The binder covers a patch on a Clostridia class II aldolase/adducin-like protein: an exposed helix, where charged side chains stand among small ones, and the proline-containing loops on either side.

Target sequence: MDMDKKDMLERVAKAARRAYMKGFAAGSGGNVSIRIQGQVYISPSGSCLGDLTAEDMIMLEADGFVPPAGGPDYGGRRPSKEAGMHLACYRSRPDILCLFHLHSPYSIAVACRRQEDRGPAMGMPAYTPGYAMRVGRIPVVPYYRPGSRELAEAVSGVICRRDSLLLANHGMVAAGKSPEAVLAAAEEIEENAHLAILLGEQGIPLDEEQTEALFQAGGKV

Starting minibinder, 91 residues: SELDPEGRRDAEAYFRWIERRDEDPGGPDAPYAASFFVAANLAFRLDDFDRMLRFAERMRERKYPGLPPELYDYIDAELEELVAEARRRQQ

Predicted complex (target, then binder):
């Protein structure tokens, strides 16, 4: 194994373990992937992100085909059932190198709320400048069965012009150029979602003009 | 926003892949509207505005199911912004 590749796989595994320790995943929920030298590696089906290691990561076929489970290269494990969604995102965004799909509780809570108070471009208002600058607009993708083609297609269309999004009744997706950057985005998403739930109608979010200026300052849409 | 050589090769591969799937629009792998939006965005990043506009037209023909109306409307609005930006760059 290339030493640079092993180092990158360890970095994504470490970031996944940190996400689990922060409560952004529980049990076997969530999945992470990284693109190294044109190849996508993904966490195994049924794995706990809190125990993820570089050796657990499974290489996927470049054309989106999910390899069969078993054989020496996989150690008897199968890729995450959501591998199709990850591959579709990398196809739509050749510039991203890492993607986390997490089941963090406050993000899920926001993604379970009615949409009439937000409009289609914002899943929640921005309460902090860090969220607005590092994350940007975060739409909510309608519910589709996890692992379905429909979910993968919907997410790939949204991620074209976004780095992060919420999945209705499901979780979040955060993408970026490094495991550390993706984890930081996930932290901002969950913190802002936590504030949105705790504050409810009592909260005073940043207004549209303030939010738009911060999006532009952070290079977000 | 500019793609490196590997990203450019990936984008060209995507164009061939979607065009092949579009040869059988009734098949199980037929492109969805979102797939054409992806292709339009990739074409934009390659400064291939003619191709971008052709993919935009195919997205809007609405013969490719898979998106609820609200999500389609969101993506269509994003496409309008992309087209406007492309026109500005052609100036």
């Amino acid at each position: 194994m290339d030493m640079d590749k092993k180092d990158m796989l360890e970095r994504v595994a470490k970031a996944a373990r940190r996400a689990y320790m922060k409560g952004f995943a529980a049990g076997s929920g969530g999945n992470v992937s990284i693109r190294i030298q044109g190849q996508v590696y993904i966490s195994p089906s049924g794995s706990c992100l809190g125990d993820l290691t570089a050796e657990d990561m499974i290489m996927l076929e470049a054309d989106g085909f999910v390899p069969p489970a078993g054989g020496p290269d996989y150690g008897g494990r199968r890729p995450s059932k959501e591998a199709g969604m990850h591959l579709a995102c990398y196809r739509s965004r050749p510039d991203i190198l890492c993607l986390f799909h997490l089941h963090s509780p406050y993000s899920i809570a926001v993604a379970c709320r009615r949409q009439e108070d937000r409009g289609p471009a914002m899943g929640m208002p921005a309460y902090t400048p860090g969220y607005a600058m590092r994350v940007g607009r975060i739409p909510v993708v309608p519910y589709y069965r996890p692992g379905s083609r429909e979910l993968a297609e919907a997410v790939s269309g949204v991620i074209c012009r976004r780095d992060s999004l919420l999945l209705a009744n499901h979780g979040m997706v955060a993408a970026g150029k490094s495991p550390e950057a993706v984890l930081a985005a996930a932290e901002e998403i969950e913190e802002n979602a936590h504030l949105a739930i705790l504050l409810g109608e009592q909260g005073i979010p940043l207004d549209e003009e303030q939010t738009e200026a911060l999006f532009q300052a952070g290079g977000k849409v | 926003s500019e793609l490196d050589p590997e990203g450019r090769r990936d984008a060209e591969a995507y164009f061939r892949w979607i065009e092949r799937r579009d040869e059988d629009p009734g098949g199980p792998d037929a492109p969805y509207a979102a797939s054409f939006f992806v292709a339009a965005n990739l074409a934009f990043r390659l400064d291939d505005f003619d191709r971008m506009l052709r993919f935009a037209e195919r997205m809007r023909e609405r013969k490719y199911p898979g998106l609820p109306p609200e999500l389609y409307d969101y993506i269509d609005a994003e496409l309008e912004e992309l087209v406007a930006e492309a026109r500005r760059r052609q100036q």

Binder helices 2 and 4 and their preceding loops lie against the target helix, from R149 to R161. Every structure and binding effect here comes from computation, with nothing measured. Each mutant is made from, and compared with, the best design so far, called the reference.

Y14D+Y32H appears highly detrimental to predicted binding. In the reference, binder Y14 rests against target R91, while Y32 lies across target R149, E150 and E153 and hydrogen-bonds to E150. The mutant cannot be placed reliably. Smaller side chains presumably cover less surface, but the two substitutions cannot be judged separately.

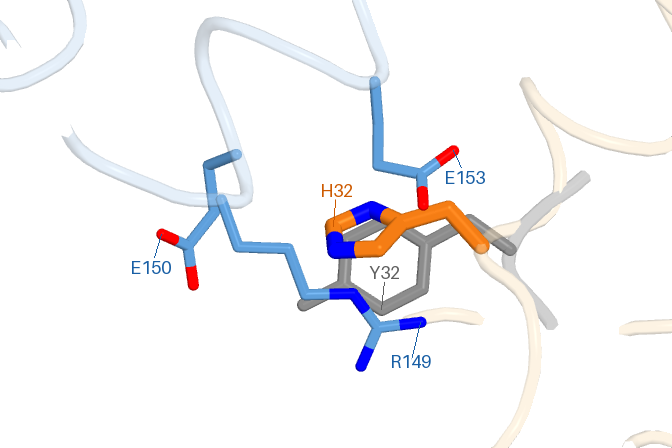
Y32H overlaid on the reference pose near target R149, E150 and E153, with the old side chain gray, the new one orange and target residues blue. These views use one predicted model apiece and draw its polar contacts as dashes; some don't hold up in repeat predictions, and the text doesn't count them.

The P68Q+A77P mutant is predicted to bind more strongly and becomes the reference. In a binder loop, P68 touches target P142. Q68 keeps that contact, adds packing and a main-chain hydrogen bond with target Y144, and bonds to the backbone of Y143. Position 77 makes no lasting contact either way, so glutamine's reach and amide group are the likelier, though unproven, explanation.

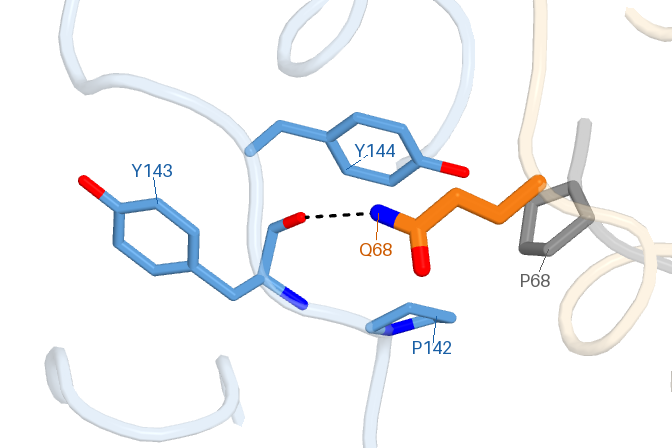
P68Q beside target P142, Y143 and Y144.

Basically, L67S+E78T pushes modelled binding sharply downward. Serine gives up the leucine's packing on target Y144 and E150. In binder helix 4, E78 forms salt bridges with target R161 and R162, whereas neutral threonine merely touches R161. Binder E81 also loses its bridge to R161. Lost packing, lost charge pairing or both could be responsible.

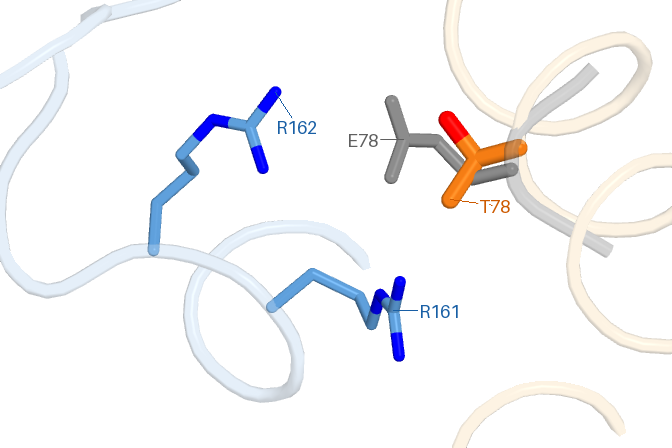
E78T beside target R161 and R162.

Upon N41Y+L42Q, the complex is expected to form far less readily. In helix 2 of the reference, N41 fits against target C160 and R161, hydrogen-bonding to the latter, and L42 meets target P94. No dependable pose emerges for the mutant. Tyrosine may crowd the site, and polar glutamine may suit a proline ring less well than leucine does.

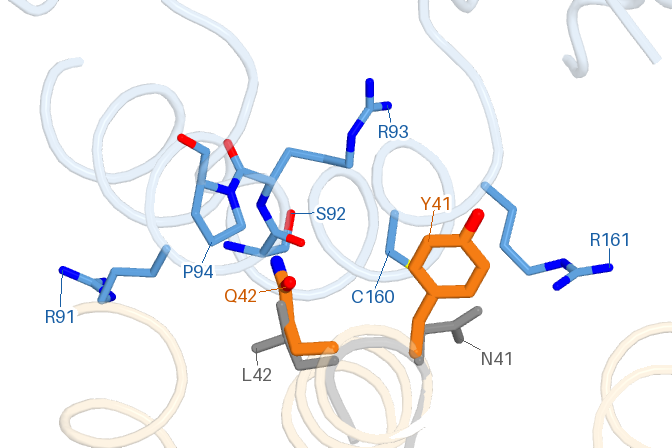
N41Y+L42Q overlaid on the reference pose near target P94, C160 and R161.

If Y74Q+E78D is applied, predicted binding falls steeply. Binder Y74 sits against the nonpolar target residues A121, P139 and V158, one helical turn from E78 and its salt bridges. The mutant's placement is uncertain, so we can only infer a cost from removing the ring, shortening the acid or both.

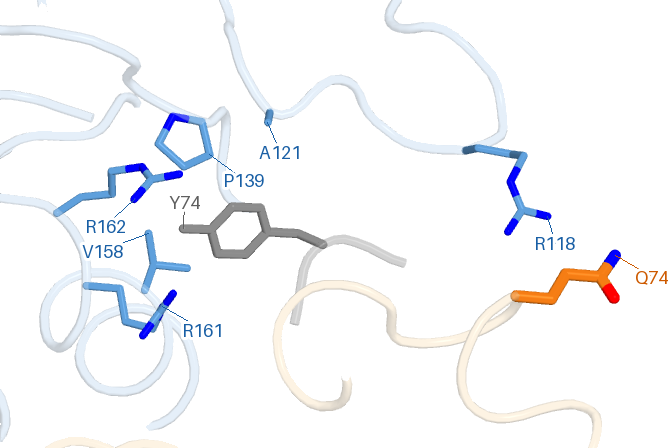
Y74Q overlaid on the reference pose near target A121, P139 and V158.

Note that L67S+Y74F improves predicted affinity. S67 again loses steady contact, while F74 keeps the tyrosine's nonpolar partners and also packs against target R162. A ring without a hydroxyl plausibly suits this patch, although neither substitution is isolated. Since L67S is tolerated here, E78T looks responsible for the earlier drop. The reference now carries L67S+P68Q+Y74F+A77P.

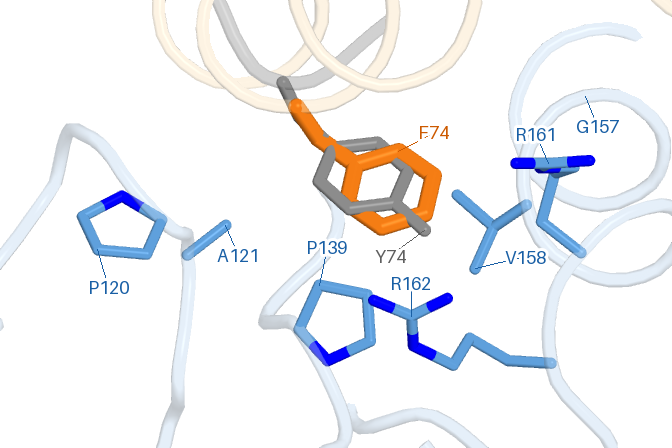
Y74F among target A121, P139, V158 and R162.

L71Y+E78D appears detrimental to computed binding. Like the leucine, binder Y71 contacts target P142 and A154, and it adds a hydrogen bond to the A154 backbone. D78 retains the salt bridge to target R162 but loses the one to R161, and binder N41 also lets go of R161. Aspartate, one carbon shorter than glutamate, seems unable to pair with both arginines.

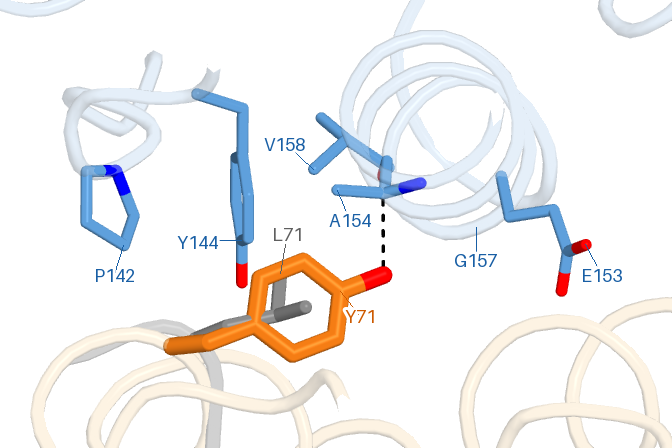
L71Y beside target P142 and A154.

The R9A+E78D mutant is expected to bind less strongly. Binder position 9 has no stable contact before or after, while the losses at target R161 recur for both D78 and N41. The same result with a different companion points toward E78D.

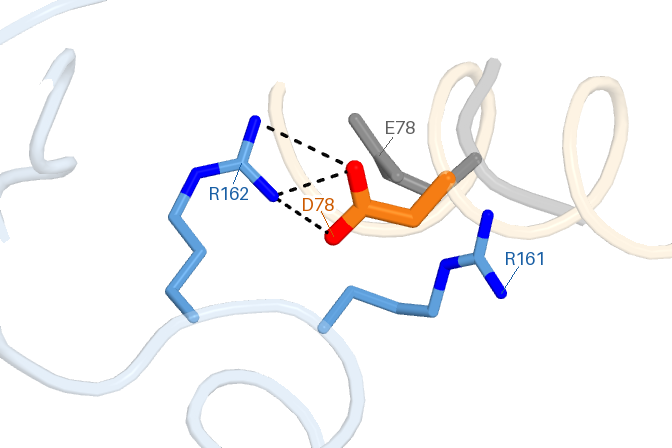
E78D beside target R161 and R162.

F15I+L71Y leaves predicted binding basically where it is. Neither side chain at binder position 15 engages the target steadily, and Y71 repeats its packing and its bond to the backbone of target A154. An extra hydrogen bond need not be a gain, perhaps because both partners must first give up water.

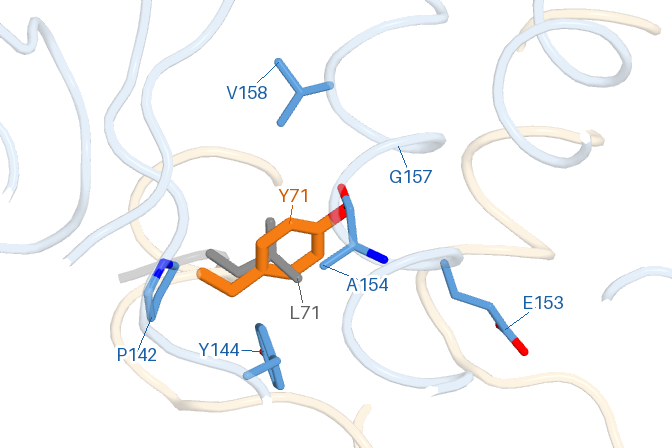
L71Y near target P142, Y144 and A154.

With F37M+L71K, the modelled complex forms much less readily, and its geometry is unreliable. In the reference, F37 covers target G157, C160 and R161; glycine has no side chain, which leaves room for a ring. Flexible methionine may fill that space poorly, and lysine would bring a charge to the nonpolar target pair P142 and A154.

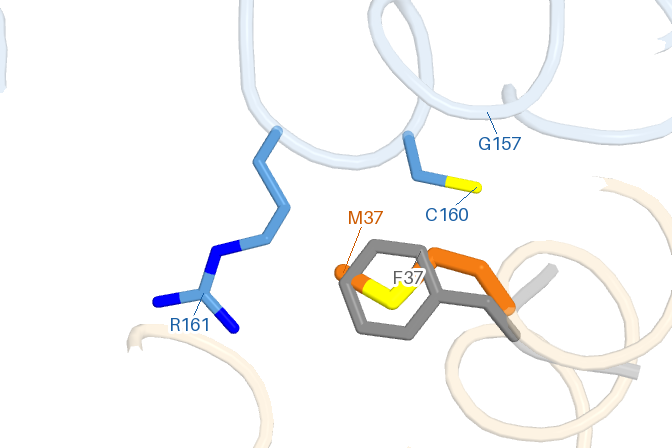
F37M overlaid on the reference pose near target G157, C160 and R161.

If the binder receives E78D+V83L, binding is predicted to go down. Position 83 has no persistent contact in either form. Once more, target R161 loses its salt bridge to position 78 and its contacts with binder N41, strengthening the inference that the acid's length matters.

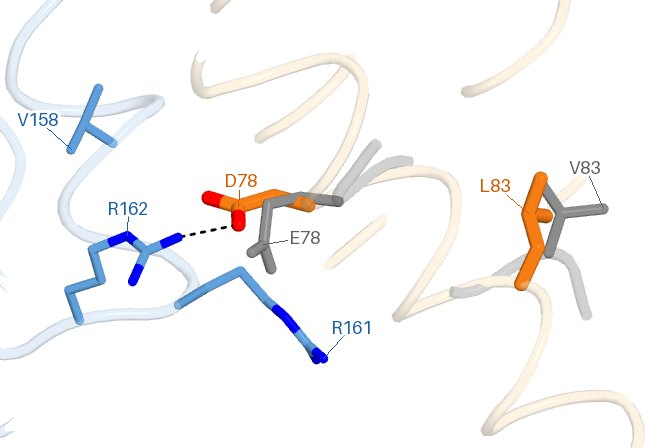
E78D+V83L with target V158, R161 and R162.

Note that A33I+L71Y greatly weakens computed affinity. Y71 behaves as before, and position 33 in helix 2 makes no steady contact. Nearby, however, binder D29 and Y32 lose main-chain hydrogen bonds to target R149 and E153, respectively. Because L71Y is tolerated alongside F15I, suspicion falls on the bulky, branched I33, which may displace the preceding loop.

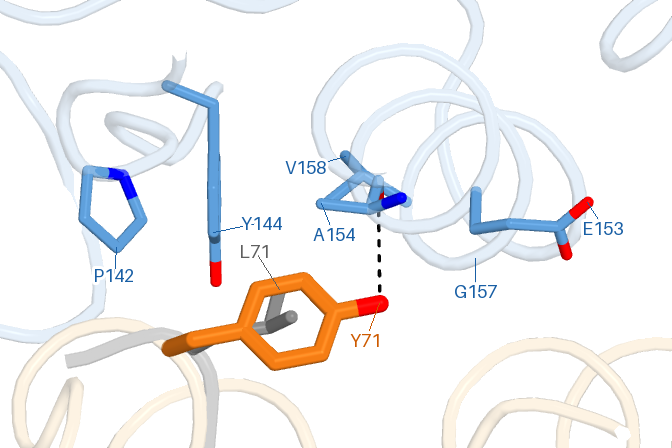
L71Y near target P142, E153 and A154.

F37M+L82I appears unfavorable for predicted binding. M37 still reaches target C160 and R161 but no longer covers G157, and binder V38 loses contact with C160. Position 82 only grazes target R161 in either form, so the missing ring is the more probable cause. The larger drop with F37M+L71K suggests that lysine carries its own cost.

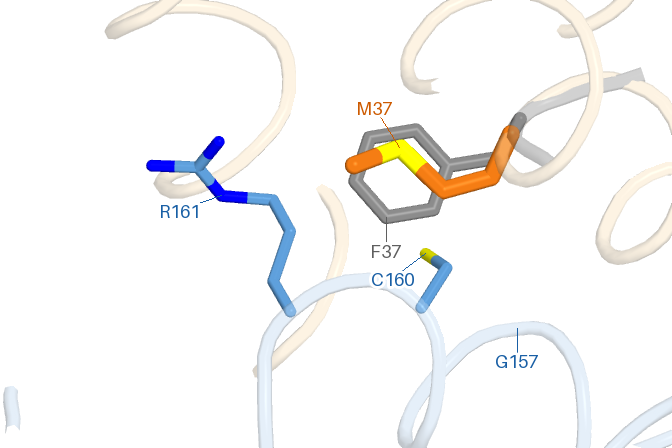
F37M beside target G157, C160 and R161.

The Y32N+P65M mutant is predicted to bind far less strongly. N32 touches and hydrogen-bonds to target E153 but lacks the tyrosine's contacts with R149 and E150. Binder position 65 has no lasting contact itself, yet nearby Q68 loses its hold on target P142, Y143 and Y144. Removing proline may loosen that loop, so either substitution could contribute.

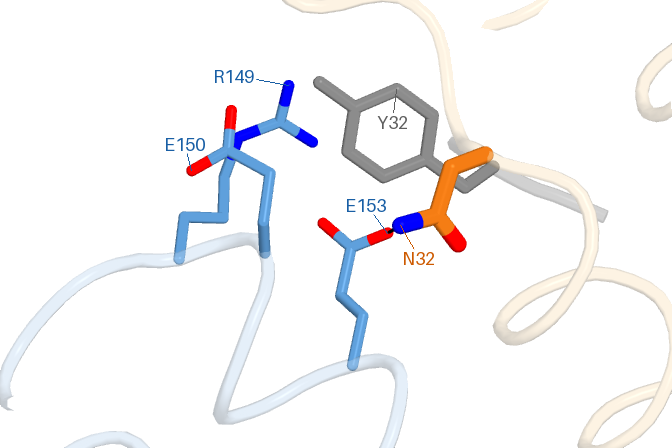
Y32N beside target R149, E150 and E153.

R45V+E70N pushes modelled binding downward. Valine removes a positive charge close to target R93, but also the salt bridge to target D95. N70 trades packing on target P142 for a hydrogen bond to Q115, and binder Q68 loses its bond to the target Y143 backbone. The losses apparently outweigh the gains, though each substitution's share is unknown.

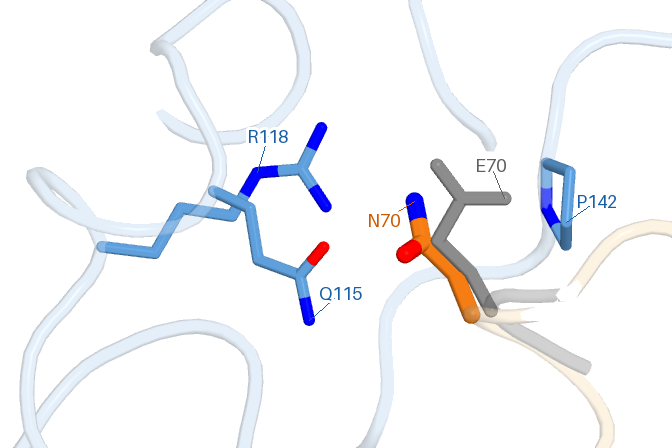
E70N near target Q115, R118 and P142.

The best design overall carries L67S+P68Q+Y74F+A77P. It has a confidently modelled interface and is predicted to bind better than the start.

Final sequence: SELDPEGRRDAEAYFRWIERRDEDPGGPDAPYAASFFVAANLAFRLDDFDRMLRFAERMRERKYPGSQPELYDFIDPELEELVAEARRRQQ

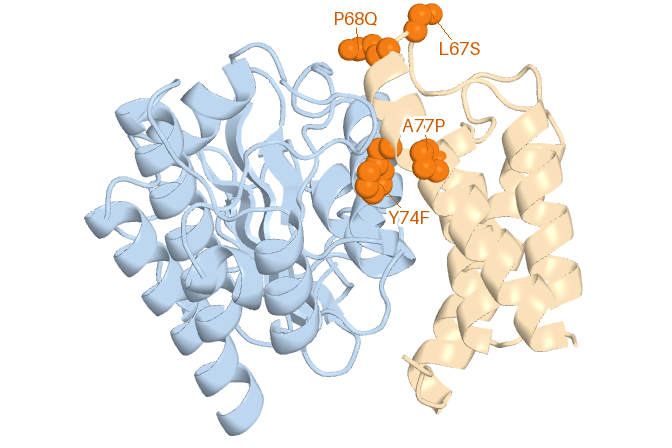
The final complex, with the target pale blue, the binder pale orange and the side chains of L67S+P68Q+Y74F+A77P as orange spheres.

Against this target, the predictions favor a nonpolar center on the binder: F37 over target G157, leucine or a tolerated tyrosine at 71 against target P142 and A154, and phenylalanine at 74 against target A121, P139 and V158. Around it, they favor polar side chains of suitable reach. Binder Y32 spans target R149, E150 and E153, Q68 bonds to the target Y143 backbone, and E78 pairs with both target R161 and R162. Along helix 2, N41, L42 and R45 meet target R161, P94 and D95, respectively.

Since substitutions come in pairs, these assignments remain inferences. The predictions argue against shortening or neutralizing E78, shrinking the aromatic side chains at 32, 37 and 74, placing lysine at 71, or adding bulk at 41. They also favor keeping A33 and P65, which may shape the binder's contact loops without steadily touching the target themselves.